Side-chain edits in a minibinder designed against a PadR-like family transcriptional regulator

The target is a PadR-like family transcriptional regulator from the Terrabacteria group.

Target sequence: MSALTPDETILGLLASQPQHGYQLLETFNQPDHLGNVWNLSTSQLYAVLKRLEREGWITGQQMISDTAPARTEYAITDAGARHLQAWLGEEHPSSSIRRVRVEFLSRMYVAQRLNLPAAPIISRQRESCKEAQARLLNGRHDDAAGIGWLAMELANAQLEAVLKWIDQCEMALSSPLHK

Starting binder sequence: SKSQLIIKILFLINMLKLAYGGKPISDEEFKKLKKEFSKMSREELKKYLKERYDAEAVEKFFKYN

Folding the sequences together gives this model.
């Protein structure tokens, strides 16, 4: 039901270092970073930053320069850090395919940027997906060829693919990511 | 900055506790630890963490921070 938002991902980037809005946007646009995970426009980014500032999770400081236009540097607050911590430690992440693709990769990216162990993120996502698969298979109906059976078979195939993909992500962590 | 390091250390503690099946750090614990850690040097922080958590994970964290 809740919309996917980049709020916590942005908090994670700001926890790694304070930075300007354009630096955050670059991270969301580069395919080697978050460009294949999020589709975030400039106007959407600044709307999120405004919301995070209203929530008290970030602060903005205008940086004055003799050689460049003034720019706002954002930094995470203690309240933002506590929110980010809770998000990184989510005990029951969604097993929905759409949320796995975005939220799991976002948590993994943030953990990498903060030099944190990713194992809890991986294990909790795997467990949530296994639990969803078990519920799906336990609810399996013997009605052959019905649309309900086809829907269940697709859902199971998706979970199998996601679980295999999570294993591949874990294997990738045993190798350095290219910057 | 030291304040940024302390926040990252709190994230590390939280992730390590979760790896052992523990609970997340509460808001009260976060505030308490932040205050305590602000009084400690980098080397004191590293020693404190190695005494309480997986030393290899702590060494890896401080290698990049």
């Amino acid at each position: 039901m809740s919309a996917l938002t980049p709020d916590e991902t942005i908090l994670g980037l700001l926890a790694s270092q304070p930075q300007h809005g354009y630096q955050l946007l670059e991270t969301f646009n580069q395919p080697d970073h978050l460009g294949n995970v999020w589709n975030l426009s400039t106007s959407q980014l600044y709307a999120v930053l405004k919301r995070l500032e209203r929530e008290g999770w970030i602060t903005g400081q205008q940086m004055i320069s003799d050689t460049a236009p003034a720019r706002t540097e954002y930094a995470i607050t203690d309240a933002g850090a506590r929110h980010l911590q809770a998000w990184l430690g989510e005990e029951h992440p969604s097993s929905s395919i759409r949320r796995v693709r975005v939220e799991f990769l976002s948590r993994m990216y943030v953990a990498q940027r903060l030099n944190l162990p990713a194992a809890p993120i991986i294990s909790r996502q795997r467990e949530s997906c296994k639990e969803a698969q078990a519920r799906l298979l336990n609810g399996r109906h013997d009605d052959a060829a019905g649309i309900g059976w086809l829907a269940m078979e697709l859902a199971n195939a998706q979970l199998e693919a996601v679980l295999k993909w999570i294993d591949q992500c874990e294997m990738a962590l045993s190798s350095p990511l290219h910057k | 900055s030291k304040s940024q390091l302390i926040i990252k250390i709190l994230f590390l503690i939280n992730m390590l506790k979760l790896a052992y099946g523990g609970k997340p750090i509460s808001d009260e614990e976060f505030k308490k630890l932040k205050k305590e850690f602000s009084k400690m040097s980098r080397e004191e922080l590293k020693k404190y963490l190695k005494e309480r958590y997986d030393a290899e994970a702590v060494e890896k964290f401080f290698k990049y921070n």

All structures and outcomes described here are computed, and none has been confirmed by experiment.

In round 1, when D27Y is introduced into the starting design, predicted binding declines. D27, in the binder's second helix, forms a salt bridge with target R82. Tyrosine still lies against that arginine but has no negative charge to pair with it, which probably explains the loss.

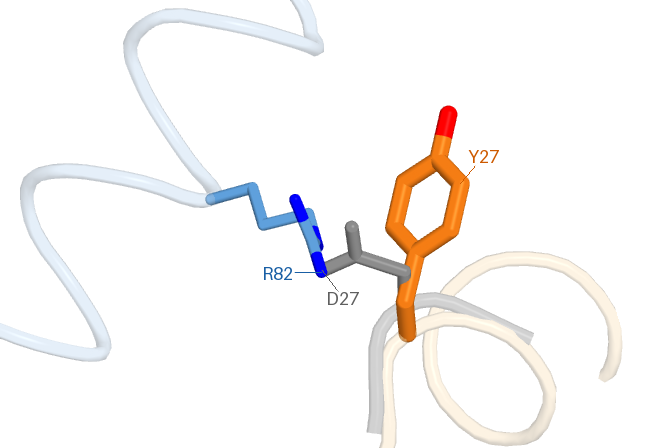
D27Y beside target R82, with the old side chain in gray, the new one in orange and the target in blue. In every panel, a dashed line is a polar contact in that particular model; some don't hold up in repeat predictions, and the text doesn't count them.

In round 2, the D27F variant is predicted to engage the target less strongly than the starting design. Phenylalanine also keeps the contact with target R82 and gives up the salt bridge, while binder F30 loses touch with target Q85. Both results suggest that an aromatic ring is a poor substitute for the charge pair, and D27 stays.

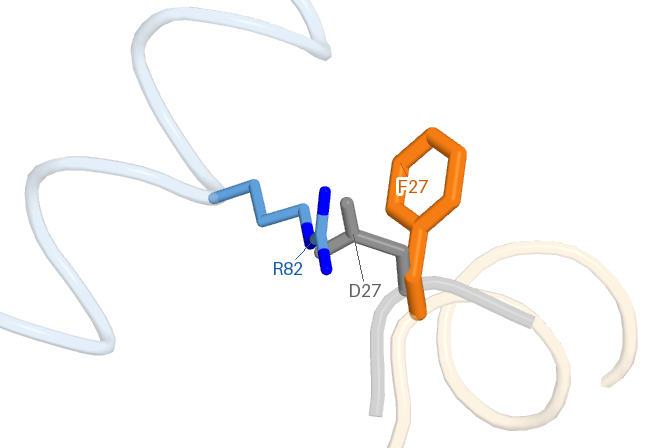
D27F beside target R82.

In round 3, with Q4L, the binder is expected to bind the target more avidly. Q4, near the start of the first helix, rests against target P18, whereas leucine meets target A15. Binder F11 gives up its own contact with A15, and binder F61 reaches target L116. Leucine plausibly covers the alanine's methyl group better than a polar side chain can. Q4L is carried forward.

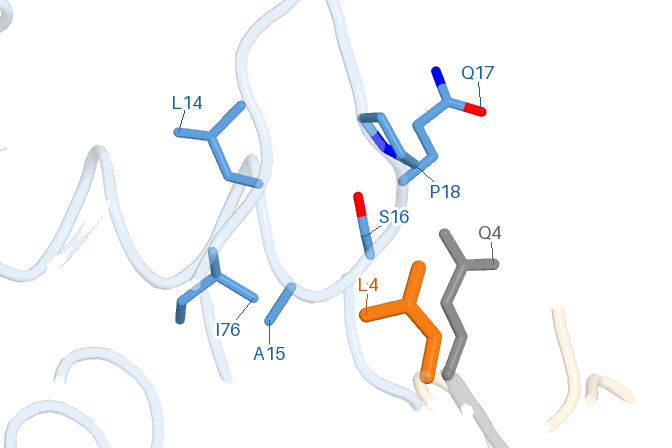
Q4L with target L14, A15, S16, Q17, P18 and I76.

In round 4, when L12F is introduced into the best design so far, predicted binding holds roughly steady. Either side chain at this first-helix position lies against target P117, and binder F61 loses its contact with target L116. The larger ring finds no new partner, and L12 is retained.

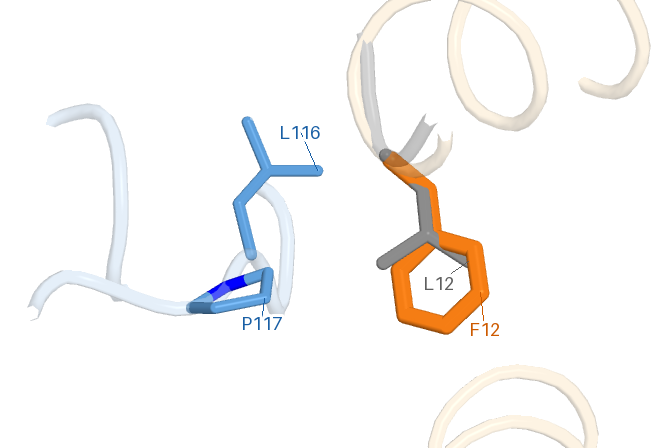
L12F with target L116 and P117.

In round 5, the F11Y variant is predicted to engage the target far less strongly than the best design so far. F11, in the first helix, sits among target A81, L84, Q85, L114 and L116. With tyrosine, the binder cannot be placed reliably, so its new contacts are unknown. This mostly nonpolar pocket may lack both room and a hydrogen-bond partner for the added hydroxyl. The edit is dropped.

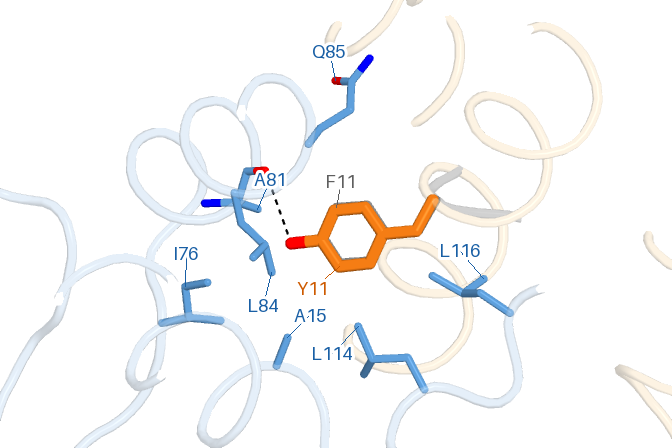
F11Y with target A15, I76, A81, L84, Q85, L114 and L116.

In round 6, with A19M, the binder is expected to bind much as before. A19, in the first helix, touches target P120, and methionine extends to P117 as well. However, binder L16 loses P117 and binder F61 loses target L116, so the gain may be offset. A19 stays.

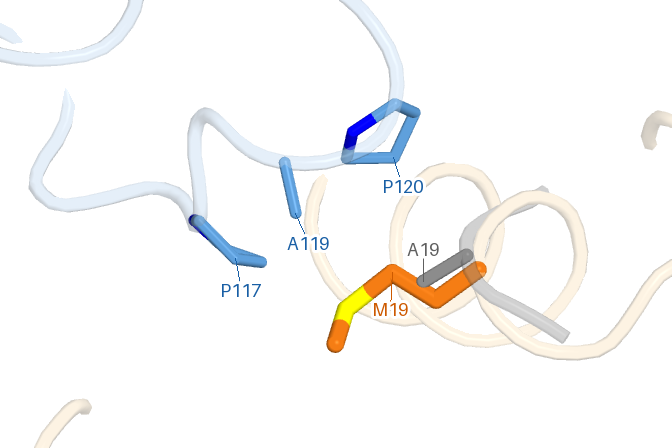
A19M with target P117, A119 and P120.

In round 7, when G22S is introduced, predicted binding is little changed. G22, in the loop after the binder's first helix, only grazes target R124, and serine makes no consistent contact. The backbone hydrogen bond from binder I25 to target Q85 disappears without evident cost. The edit is not kept.

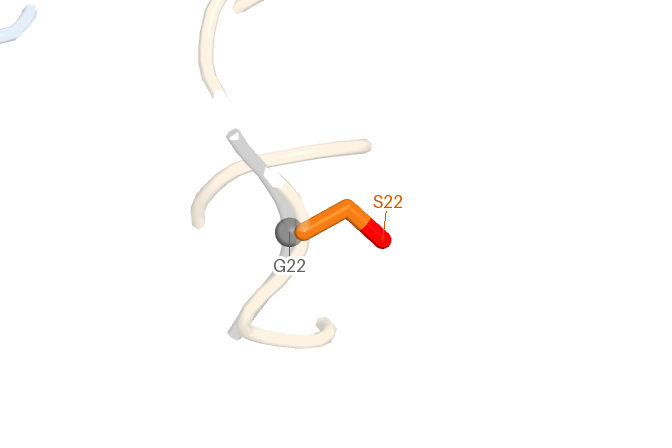
G22S, with no target residue near enough to be drawn.

In round 8, the Y64L variant is predicted to engage the target about as strongly as the best design so far. Leucine in the binder's fourth helix touches target N115 as tyrosine does, although binder F61 loses target L116. Neither the ring nor its hydroxyl appears essential here. Y64 remains.

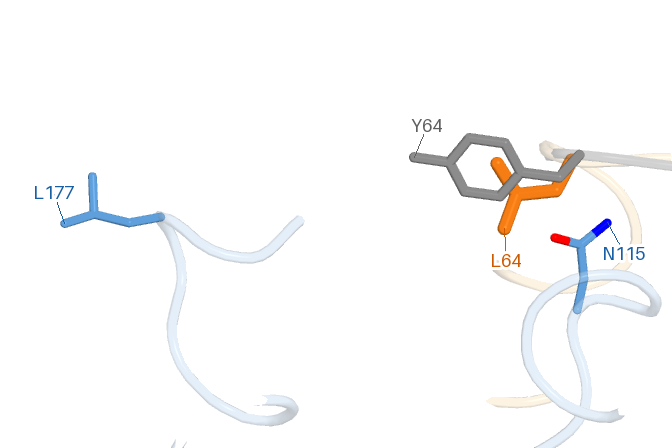
Y64L with target N115 and L177.

In round 9, with M15Y, the binder is expected to bind far less avidly. M15 projects from the first helix into a nonpolar pocket formed by target L88, L116, P117, P120 and I121. The tyrosine variant yields no dependable model of the complex. A rigid, bulky ring may not fit where flexible methionine does, and M15 is retained.

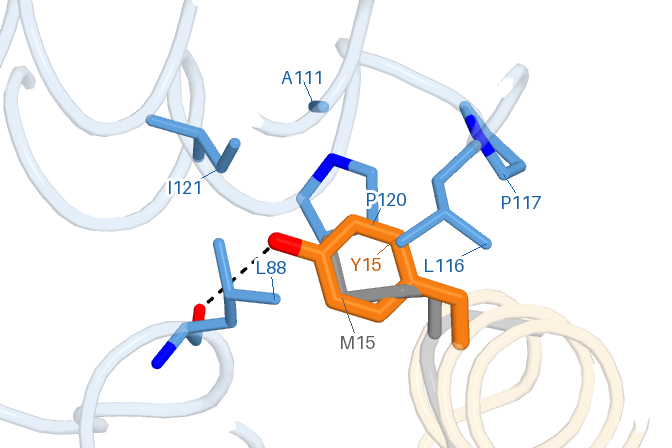
M15Y with target L88, A111, L116, P117, P120 and I121.

In round 10, when L10P is introduced, predicted binding declines sharply. Leucine and proline alike only brush target Q85, but other residues of the first helix suffer: binder L4, I7 and F11 lose target A15, A81 and L114, respectively. Proline lacks the backbone amide hydrogen needed within a helix, so it probably distorts the segment that presents these side chains. The edit is discarded.

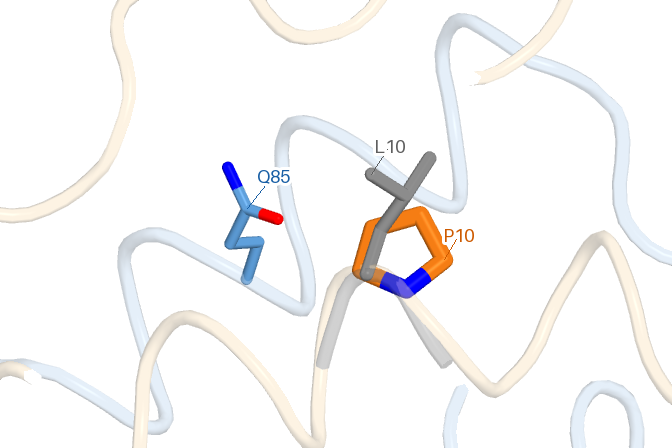
L10P beside target Q85.

In round 11, the I7E variant is predicted to engage the target far less strongly than the best design so far. I7, in the first helix, covers target A81, and with glutamate no trustworthy binding arrangement emerges. Placing a negative charge against a nonpolar surface, close to acidic target D78, is a likely cause. I7 stays.

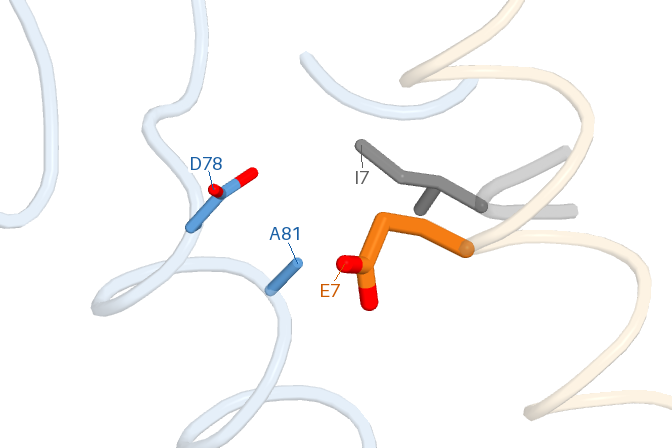
I7E with target D78 and A81.

In round 12, with F11S, the binder is expected to bind less avidly. Of the target residues surrounding phenylalanine, serine reaches only L116, and binder N14 and I25 both lose target Q85. New contacts from binder L4 to target Q17 and from binder F30 to target D78 and A81 evidently do not compensate. A small polar side chain probably leaves the pocket underfilled, and the edit is dropped.

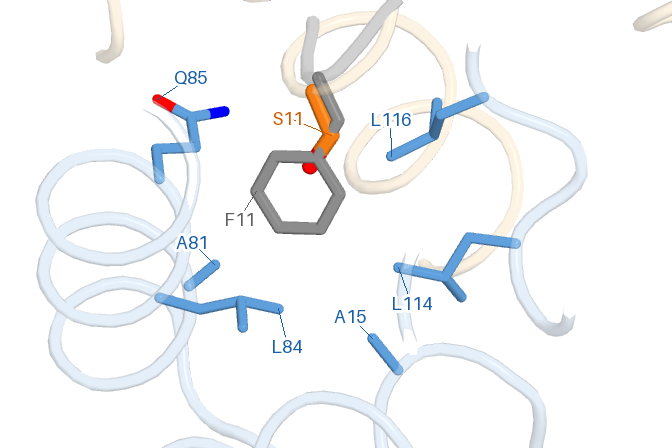
F11S with target A15, A81, L84, Q85, L114 and L116.

In round 13, when F11L is introduced, predicted binding improves. Leucine keeps target L84, Q85 and L116 but gives up A81 and L114, while binder F30 shifts from Q85 to A81. The contacts alone do not explain the gain. Taken with the tyrosine and serine results, it suggests that the pocket suits a nonpolar side chain of moderate size. F11L is carried forward alongside Q4L.

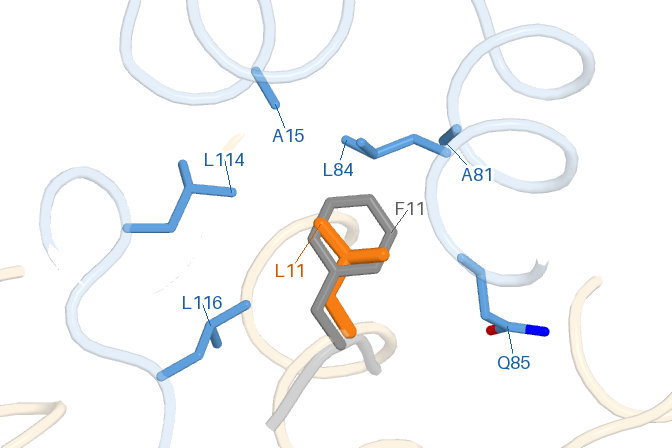
F11L with target A15, A81, L84, Q85, L114 and L116.

In round 14, the M15F variant is predicted to engage the target far less strongly than the best design so far. Phenylalanine meets the same target residues as methionine, but binder L16 loses target P117 and binder A19 loses target P120. The ring may hold this part of the helix away from the target. Since it has no hydroxyl, shape is the likelier problem for both aromatic replacements. M15 remains.

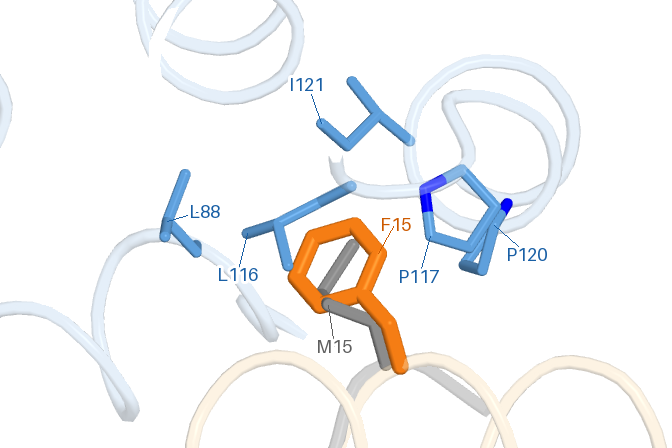
M15F with target L88, L116, P117, P120 and I121.

In round 15, with I25L, the binder is expected to bind about as before. This loop residue forms a backbone hydrogen bond with target Q85, which persists with leucine. A similar side chain would be unlikely to disturb such a bond, and I25 is retained.

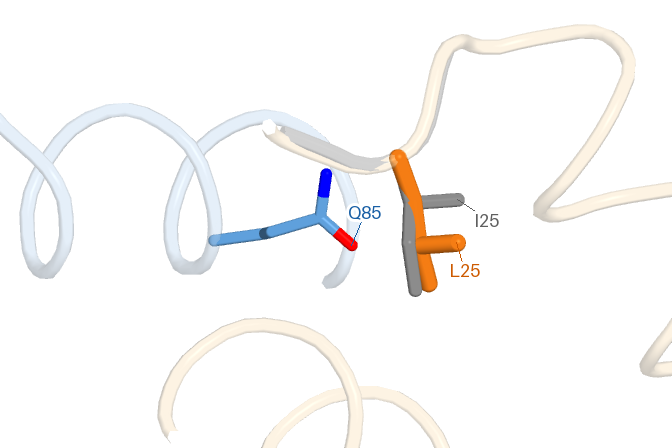
I25L beside target Q85.

In round 16, when S3R is introduced, predicted binding holds roughly steady. S3, at the start of the first helix, has no lasting target contact, whereas arginine forms a salt bridge with target D78 and a hydrogen bond to the backbone of target I76. Binder L4 also gains target Q17 and P18. Binder K8, however, loses its hydrogen bond and packing with target S16 and touches target L114 instead. The gains and losses may cancel, and S3 stays.

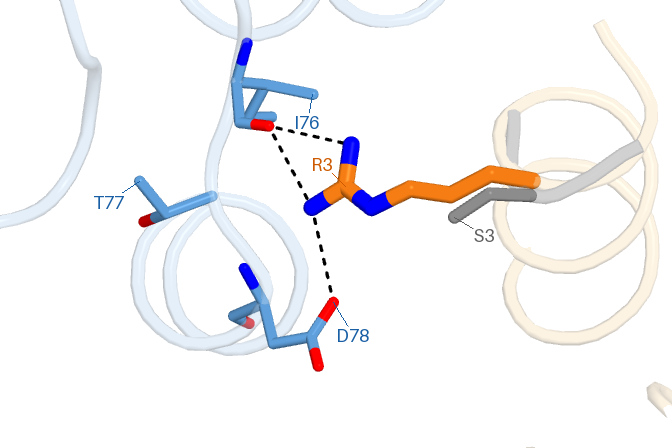
S3R with target I76, T77 and D78.

In round 17, the A19M variant, now made with F11L present, is predicted to engage the target about as strongly as the best design so far. Methionine again adds target P117 to the contact with P120, this time with no losses elsewhere. The extra contact therefore seems to be worth little in itself, and A19 is retained.

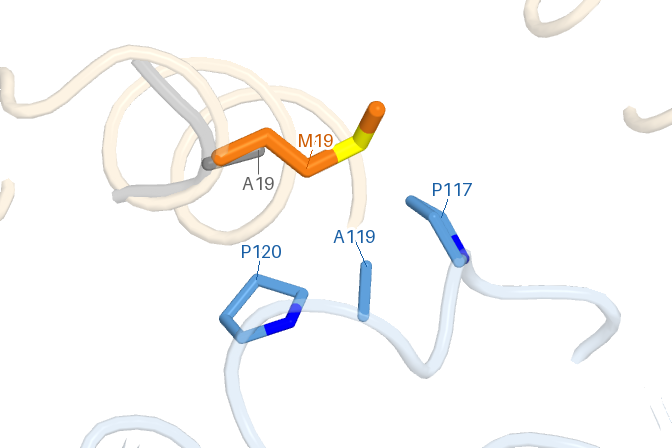
A19M with target P117, A119 and P120.

The best design overall carries Q4L and F11L. Its interface is modelled with confidence, and it is predicted to bind more strongly than the starting design.

Final binder sequence: SKSLLIIKILLLINMLKLAYGGKPISDEEFKKLKKEFSKMSREELKKYLKERYDAEAVEKFFKYN

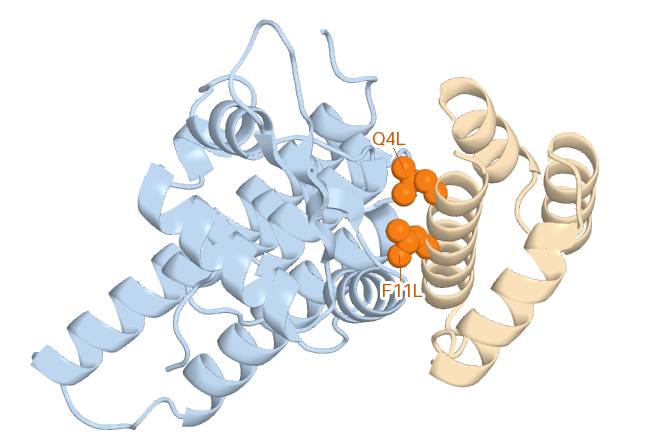
The final complex, with the target in pale blue, the binder in pale orange and the side chains that differ from the start as orange spheres.

For this target, the predictions favor an unbroken first helix with a largely aliphatic binding face. They favor leucine at binder position 4 against target A15, isoleucine at 7 over target A81, leucine at 11 among target L84, Q85 and L116, and flexible methionine at 15 in the pocket formed by target L88, L116, P117, P120 and I121. In the second helix, they favor aspartate at 27 to pair with target R82. The modelled interface also includes binder K8 with target S16, binder L18 with target G89, P120 and R124, and binder K34 with target D78, although none of these binder residues is edited.

The predictions disfavor aromatic rings at binder positions 15 and 27, tyrosine or serine at 11, glutamate at 7 and proline at 10. Positions 3, 12, 19, 22, 25 and 64 tolerate the replacements tried without predicted gain, so adding contacts at the margins appears less useful than matching side-chain shape and polarity along the first helix.